Substitutions in a minibinder against a staphylococcal pathogenicity island protein

The target is a pathogenicity island protein from Staphylococcus, or possibly one domain of it. Its binding site offers exposed strand edges for backbone pairing, flanked by helices that carry both hydrophobic and charged side chains.

Target sequence: MLDLKNKITKYISTNNGTSFVEIENIFEENNYEYNGNVAFCNRENTNIIFWTGWKQEAINIMVELLNDKKIVMEPCELLIYLVDGKRLKLPILNKPSDAKELCWLPVSFKIKGV

The starting design is a 76-residue minibinder: QLAPKYTLEIIDSSLGEGGGWVLARINRPDELIERPYEYDTERQKAAYAEMKKLARQGKIEETEKLYNEFLAEEAQ

Predicted structure:
Amino acid sequence: MLDLKNKITKYISTNNGTSFVEIENIFEENNYEYNGNVAFCNRENTNIIFWTGWKQEAINIMVELLNDKKIVMEPCELLIYLVDGKRLKLPILNKPSDAKELCWLPVSFKIKGV
Amino acid sequence: QLAPKYTLEIIDSSLGEGGGWVLARINRPDELIERPYEYDTERQKAAYAEMKKLARQGKIEETEKLYNEFLAEEAQ
């Protein structure tokens, strides 16, 4: 677990703008089972989903990195996910909103503070 | 009015101080996932490297052009 968090952080440090799809590849390379039925959502409007299809423990890995201020999550272009080969089938946002139905806000990660 | 196709049940709203996130259980998460093209082909791997390089440099217009060219060839 700690080794996995370090590998994720190192990857992000050399791949500014890392997507959830790239992190899934890291999980797979390390034989970590991440699949589940949990969604990672905006607190202020839970209609906004950042990603899903992971188990809670896998999402918590990313939450711990965010809470420890190791990484920053920010909105990104849909194109990033298209290039990485995986997307959510939901209406797309480019920034937080008052969306009244489920939608996807694509995000990427970078190292906090450089 | 339409009922949502998907439902969420909040399972963790106590994320760290100042976070902007909650975790929710969602029904049918696998129906939300889509792969827009065949992954892990030799052609995809070659196109991916160039597109990601440009994207990381912030060259979004050029990246989109290459992606659309790749996608058009994939549909043949």

All structures and binding outcomes described here are computational predictions, and none has been measured.

At the start, the binder's second strand pairs through Val22, Ala24 and Ile26 with target Cys41, Ala39 and Asn37. Binder Leu32 and Glu34 pair with another edge, at target Lys89 and Arg87, while the binder's helices cover target Leu79, Leu82 and Val83. Each round modifies the best design so far, called the template, and is judged against it.

Round 1 combines I11V with L32R and gives a large predicted loss. Binder Leu32 rests against target Leu90 and makes a backbone hydrogen bond to Lys89. Arginine gives up both, forming a salt bridge with target Glu24 and lying against Trp51 and Leu88, near the positive charge of Lys86. The neighboring backbone bond from binder Glu34 to target Arg87 also disappears. Disrupted pairing is a likely cause, although the shorter Val11 on the binder also loses most of its contact with target Val38.

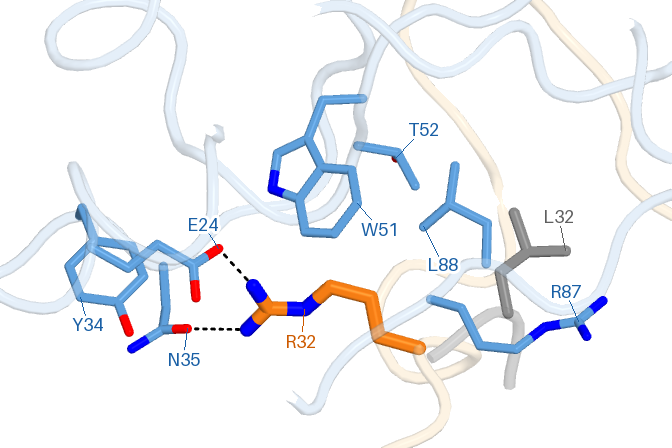
L32R is shown with the old side chain in gray, the new one in orange and target residues, including Glu24, Trp51 and Leu88, in blue. Throughout, dashed lines are the polar contacts of just the one model drawn; the description keeps to bonds found in a majority of the models.

In round 2, E34T is predicted to diminish binding. The binder's glutamate lies along both Arg87 and Lys89 of the target. Threonine keeps the backbone bond and contact with Arg87 but no longer reaches Lys89, which suggests that side-chain reach matters here. Farther away, binder Tyr48 loses its hold on target Asp84.

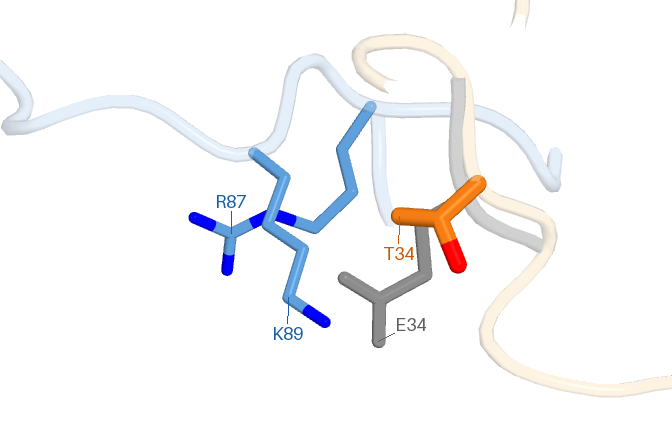
E34T is shown beside target Arg87 and Lys89.

Round 3 makes Y37R and K52A, for a predicted loss. Binder Tyr37 hydrogen bonds to the target backbone at Leu82, Val83 and Gly85, whereas arginine keeps only the bond to Val83. Alanine in the binder's first helix removes the salt bridges from Lys52 to target Glu22 and Asp84. Both substitutions strip away polar contacts, so either could be responsible.

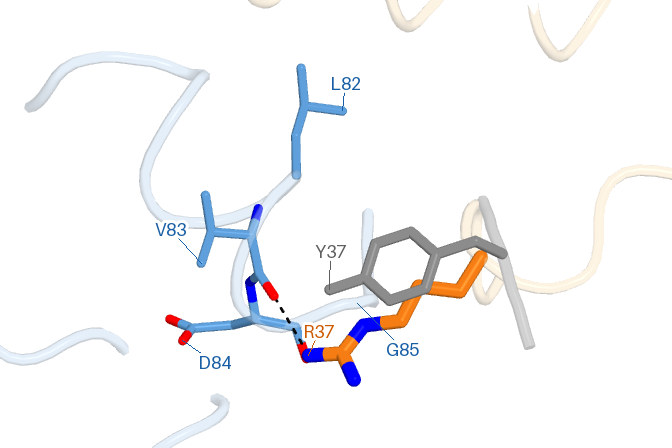
Y37R is shown with target Leu82, Val83, Asp84 and Gly85.

G20W and E34Q, paired in round 4, are predicted to diminish binding. Tryptophan keeps the binder loop's backbone bond to target Arg43 and adds hydrophobic contact with Phe50 and Met73. Glutamine adds a hydrogen bond to target Arg87 but, like threonine, loses Lys89. That shared loss may matter, though a cost from replacing the flexible glycine cannot be excluded.

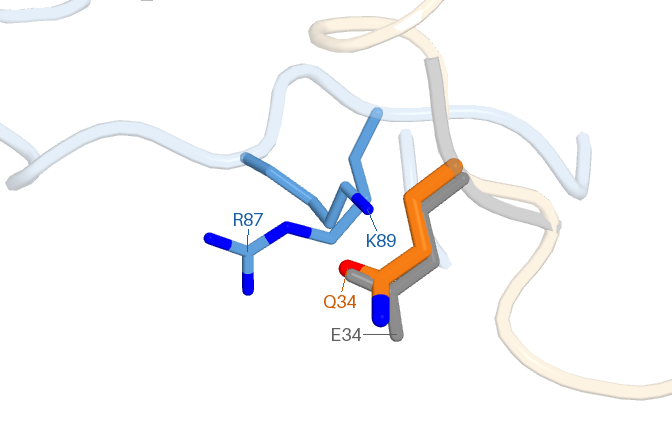
E34Q is shown next to target Arg87 and Lys89.

Round 5 introduces A3S and yields a predicted gain. Neither alanine nor serine makes lasting contact with the target from this loop near the binder's N terminus. Elsewhere, binder Tyr39 settles against target Val83 and hydrogen bonds to its backbone, and binder Lys52 gains contact with target Asp84, while binder Tyr37 loses its bonds to target Val83 and Gly85. The contacts do not explain how serine produces the gain. A3S is carried forward in the new template.

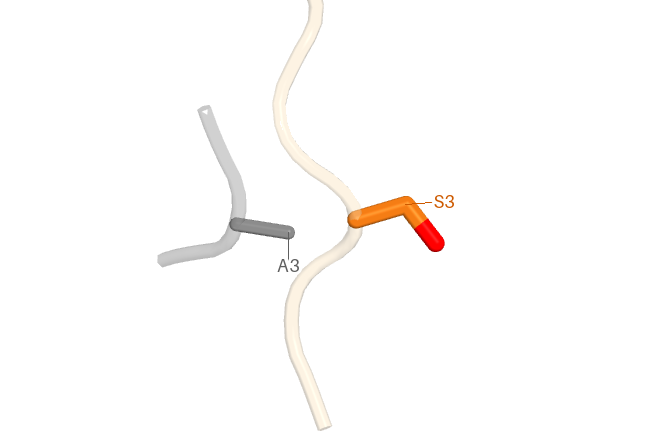
A3S is shown with no target residue near enough to be drawn.

With R25K and L32I in round 6, predicted binding is essentially unchanged. Arg25, on the binder's second strand, hydrogen bonds to target Asn37, which lysine only grazes. Isoleucine preserves leucine's backbone bond to target Lys89 and its contact with Leu90, and adds Leu88. A similar aliphatic side chain thus appears acceptable at binder position 32, but neither substitution is kept.

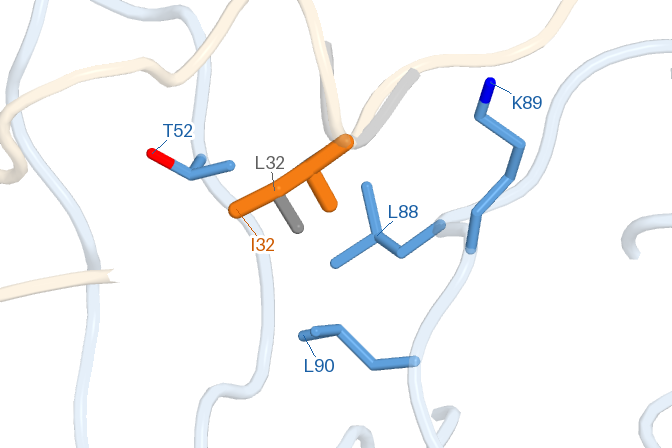
L32I is shown among target Thr52, Leu88, Lys89 and Leu90.

Round 7 pairs G16E with L32Q, and the result is a predicted loss. Glutamate trades the binder loop's backbone hydrogen bond to target Arg43 for contact with Asn67. Glutamine loses both the pairing with target Lys89 and the contact with Leu90. The same Arg43 bond also vanishes in round 6 with no net cost, so the polar residue at binder position 32 is the likelier cause, though it is not tested alone.

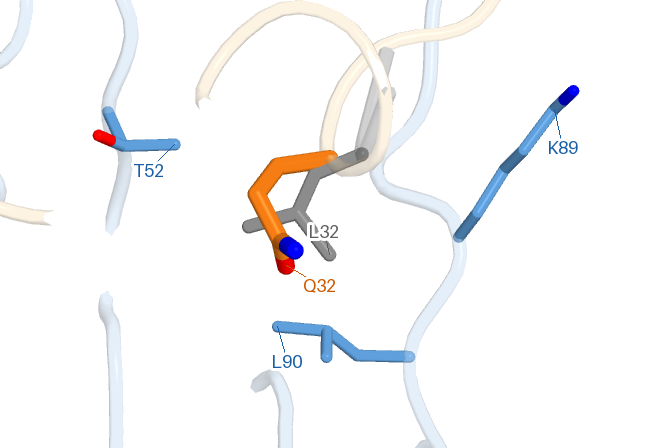
L32Q is shown near target Thr52, Lys89 and Leu90.

In round 8, L23K is predicted to diminish binding. From the binder's second strand, Leu23 nestles among target Val38, Phe40, Gln56 and Ile59. Lysine makes hydrogen bonds to target Gln56 and Asn60 but loses Phe40. The new bonds probably fail to repay the cost of putting a charge in a largely hydrophobic pocket.

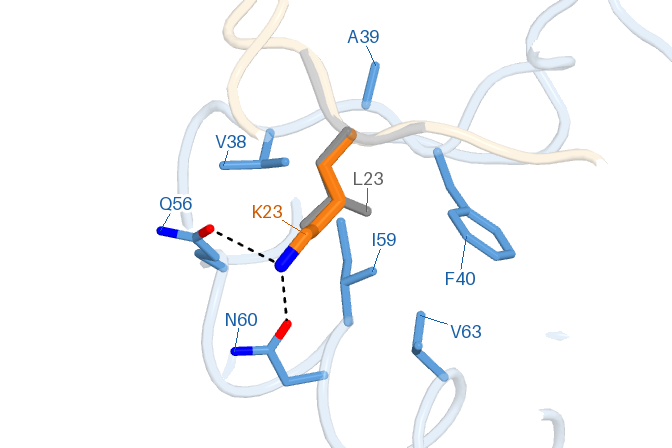
L23K is shown with target residues including Val38, Phe40, Gln56, Ile59 and Asn60.

R35A and Y39F together bring a predicted loss in round 9. Arg35, on the binder's third strand, lies against target Lys86 despite their like charges, and alanine removes most of that contact along with any repulsion. Phenylalanine lacks the hydroxyl with which binder Tyr39 bonds to the backbone of target Val83, and its ring only brushes that residue. The two effects cannot be separated.

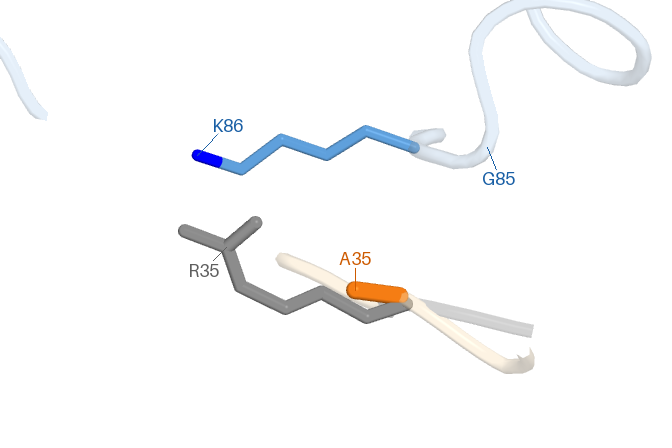
R35A is shown beside target Gly85 and Lys86.

Round 10 combines G20W with Y48D and gives a predicted loss. Tryptophan again reaches target Phe50 and Met73. In the binder's first helix, Tyr48 touches and hydrogen bonds to target Asp84, whereas aspartate sets a negative charge beside it. Binder Tyr39 also lets go of target Val83. Repulsion is a plausible explanation, but the tryptophan is present in this loss and in round 4, so it may contribute.

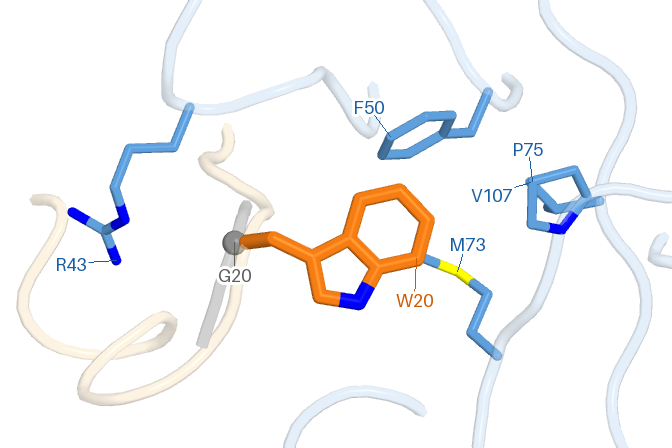
G20W is shown with target Arg43, Phe50, Met73, Pro75 and Val107.

In round 11, R25K with R35E is predicted to diminish binding sharply. Lysine again loses the hydrogen bond to target Asn37. Glutamate might be expected to attract target Lys86, yet it forms no salt bridge and loses arginine's contact with that residue. Since R25K is tolerated alongside L32I, R35E is the stronger suspect. Together with round 9, this suggests that arginine's packing is worth more than relief of the charge clash.

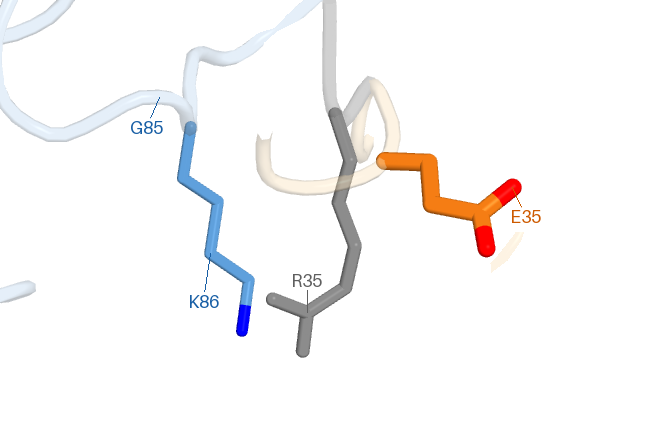
R35E is shown next to target Gly85 and Lys86.

Round 12 makes L15E and I33S, with no appreciable change in predicted binding. Binder Leu15 touches target Asn60 and bonds through its backbone to Asn67, while glutamate makes no stable contact. Serine loses most of the contact between binder Ile33 and target Lys86. These contacts may be dispensable, or offset by a new salt bridge from binder Glu34 to target Arg87. The template stays as it is.

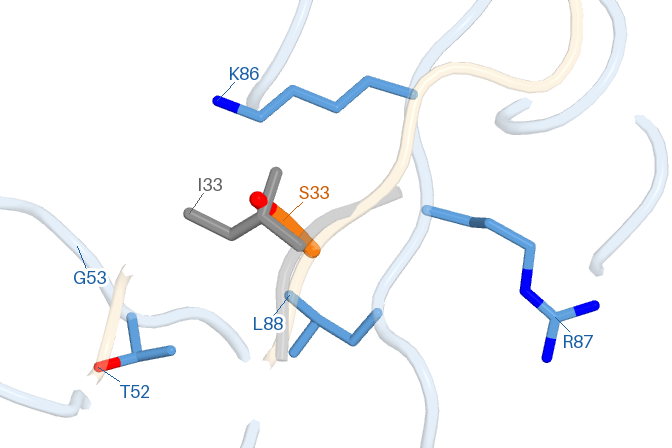
I33S is shown among target Thr52, Gly53, Lys86, Arg87 and Leu88.

Y6I and L32W produce a predicted loss in round 13. Isoleucine touches target Leu102, as tyrosine does. Tryptophan keeps the backbone bond to target Lys89 and the contact with Leu90, and spreads onto Thr52 and Leu102, while binder Leu8 loses its own contact with Leu102. The bulky ring may displace useful packing, although removing the binder's Tyr6 could also be costly.

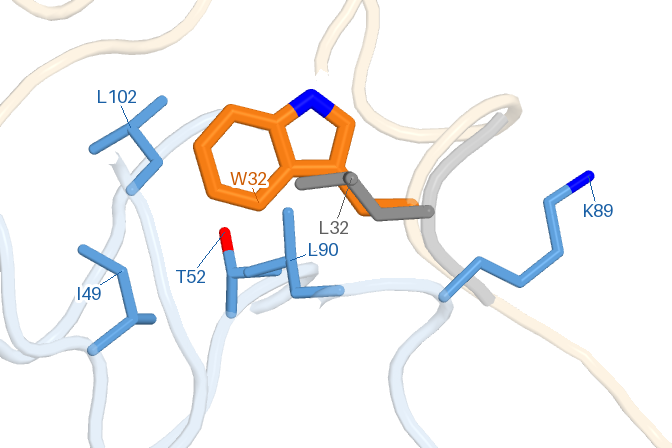
L32W is shown with target Ile49, Thr52, Lys89, Leu90 and Leu102.

Round 14 pairs E17K with P36V and is predicted to boost binding greatly. Binder residue 17 only skims target Arg43, whether it is glutamate or lysine. Binder Pro36 touches target Gly85 but has no amide hydrogen to donate. With valine there, binder residues 36 and 37 both make backbone hydrogen bonds to Gly85, and the valine also contacts target Leu82, Lys86 and Arg87. Elsewhere, binder Arg25 gains a hydrogen bond to target Gln56, and some packing by binder Arg25, Ile33 and Tyr39 is lost. Extended strand pairing is the most plausible source of the gain, though P36V is not tested alone. Both substitutions enter the template.

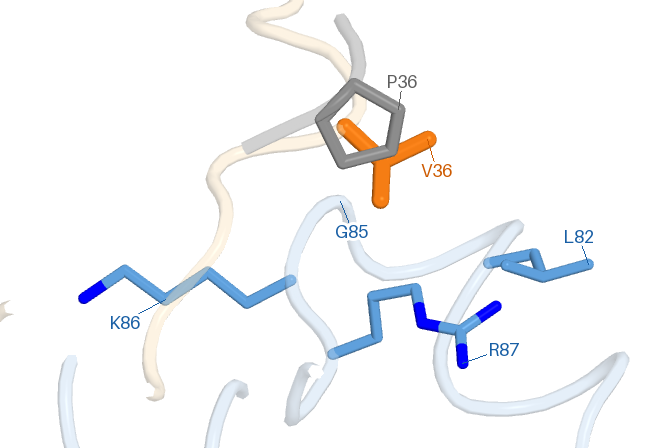
P36V is shown beside target Leu82, Gly85, Lys86 and Arg87.

In round 15, E34L leaves predicted binding about level. Leucine retains glutamate's backbone bond to target Arg87 and its contacts with both Arg87 and Lys89. Threonine and glutamine, on an earlier template, each lose Lys89, so spanning both target side chains appears to matter more than carrying a negative charge. The template keeps glutamate.

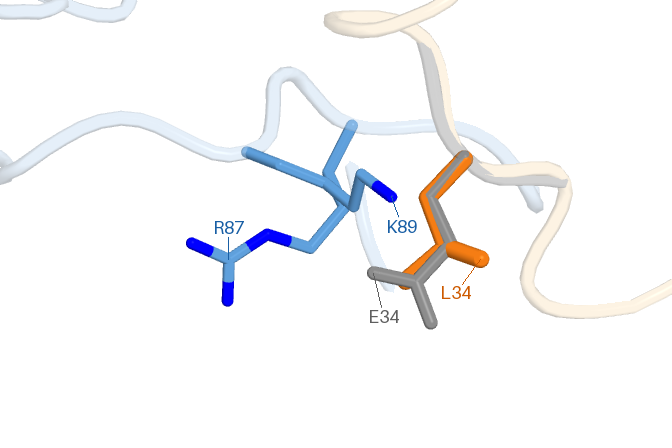
E34L is shown with target Arg87 and Lys89.

Round 16 introduces L23Y, for a large predicted loss. Tyrosine keeps all of leucine's partners, reaches target Val63 and hydrogen bonds to Asn60. However, binder Ile11 and Arg25 both lose their contacts with target Gln56. The ring is probably too large for the pocket and unsettles its neighbors, despite touching more of the target itself. Leucine stays.

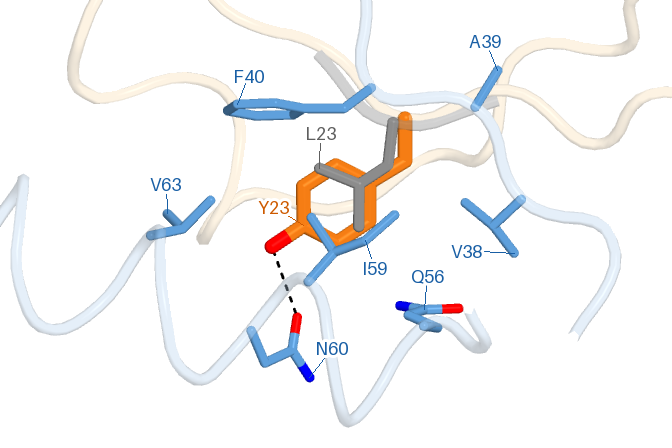
L23Y is shown among target residues including Phe40, Gln56, Ile59, Asn60 and Val63.

The best design overall comes from round 14 and carries A3S, E17K and P36V. It shows a large predicted gain over the start, and its interface is modelled with confidence.

Final sequence: QLSPKYTLEIIDSSLGKGGGWVLARINRPDELIERVYEYDTERQKAAYAEMKKLARQGKIEETEKLYNEFLAEEAQ

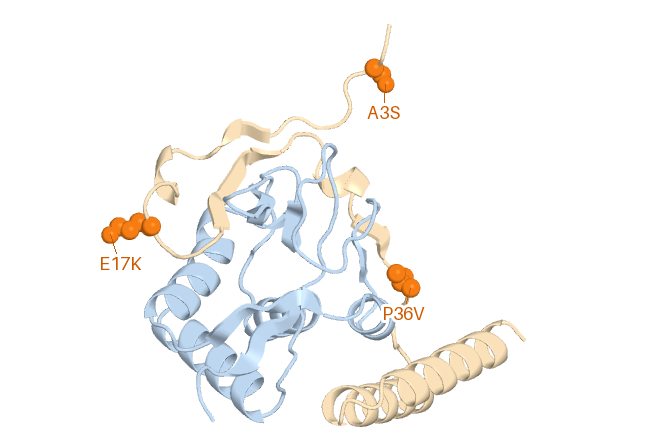
The whole final complex is shown with the target in pale blue, the binder in pale orange and the side chains from A3S, E17K and P36V as orange spheres.

The predictions favor a binder that pairs with both target edges, from Asn37 to Arg43 and from Gly85 to Lys89. Along the first, binder Trp21 covers target Phe40 and Leu66, and binder position 23 does best with leucine, a medium-sized hydrophobic residue, rather than a charged or aromatic one. Along the second, the binder appears to need leucine or isoleucine at 32, a side chain at 34 that spans target Arg87 and Lys89, arginine at 35, and a residue such as valine at 36 whose backbone can bond to target Gly85. Binder Ser3 is favored for reasons the contacts leave open, and the contribution of Lys17 is unresolved.

Around target Val83, Asp84 and Glu22, the predictions support keeping the binder's tyrosines at 37, 39 and 48 and its lysine at 52, though this evidence comes from paired substitutions. With the same caveat, they discourage acidic residues at binder positions 35 and 48, polar or bulky ones at 32, and tryptophan at 20. Overall, they favor continuous backbone pairing and side chains that fit the existing space over bulk added to reach more of the target.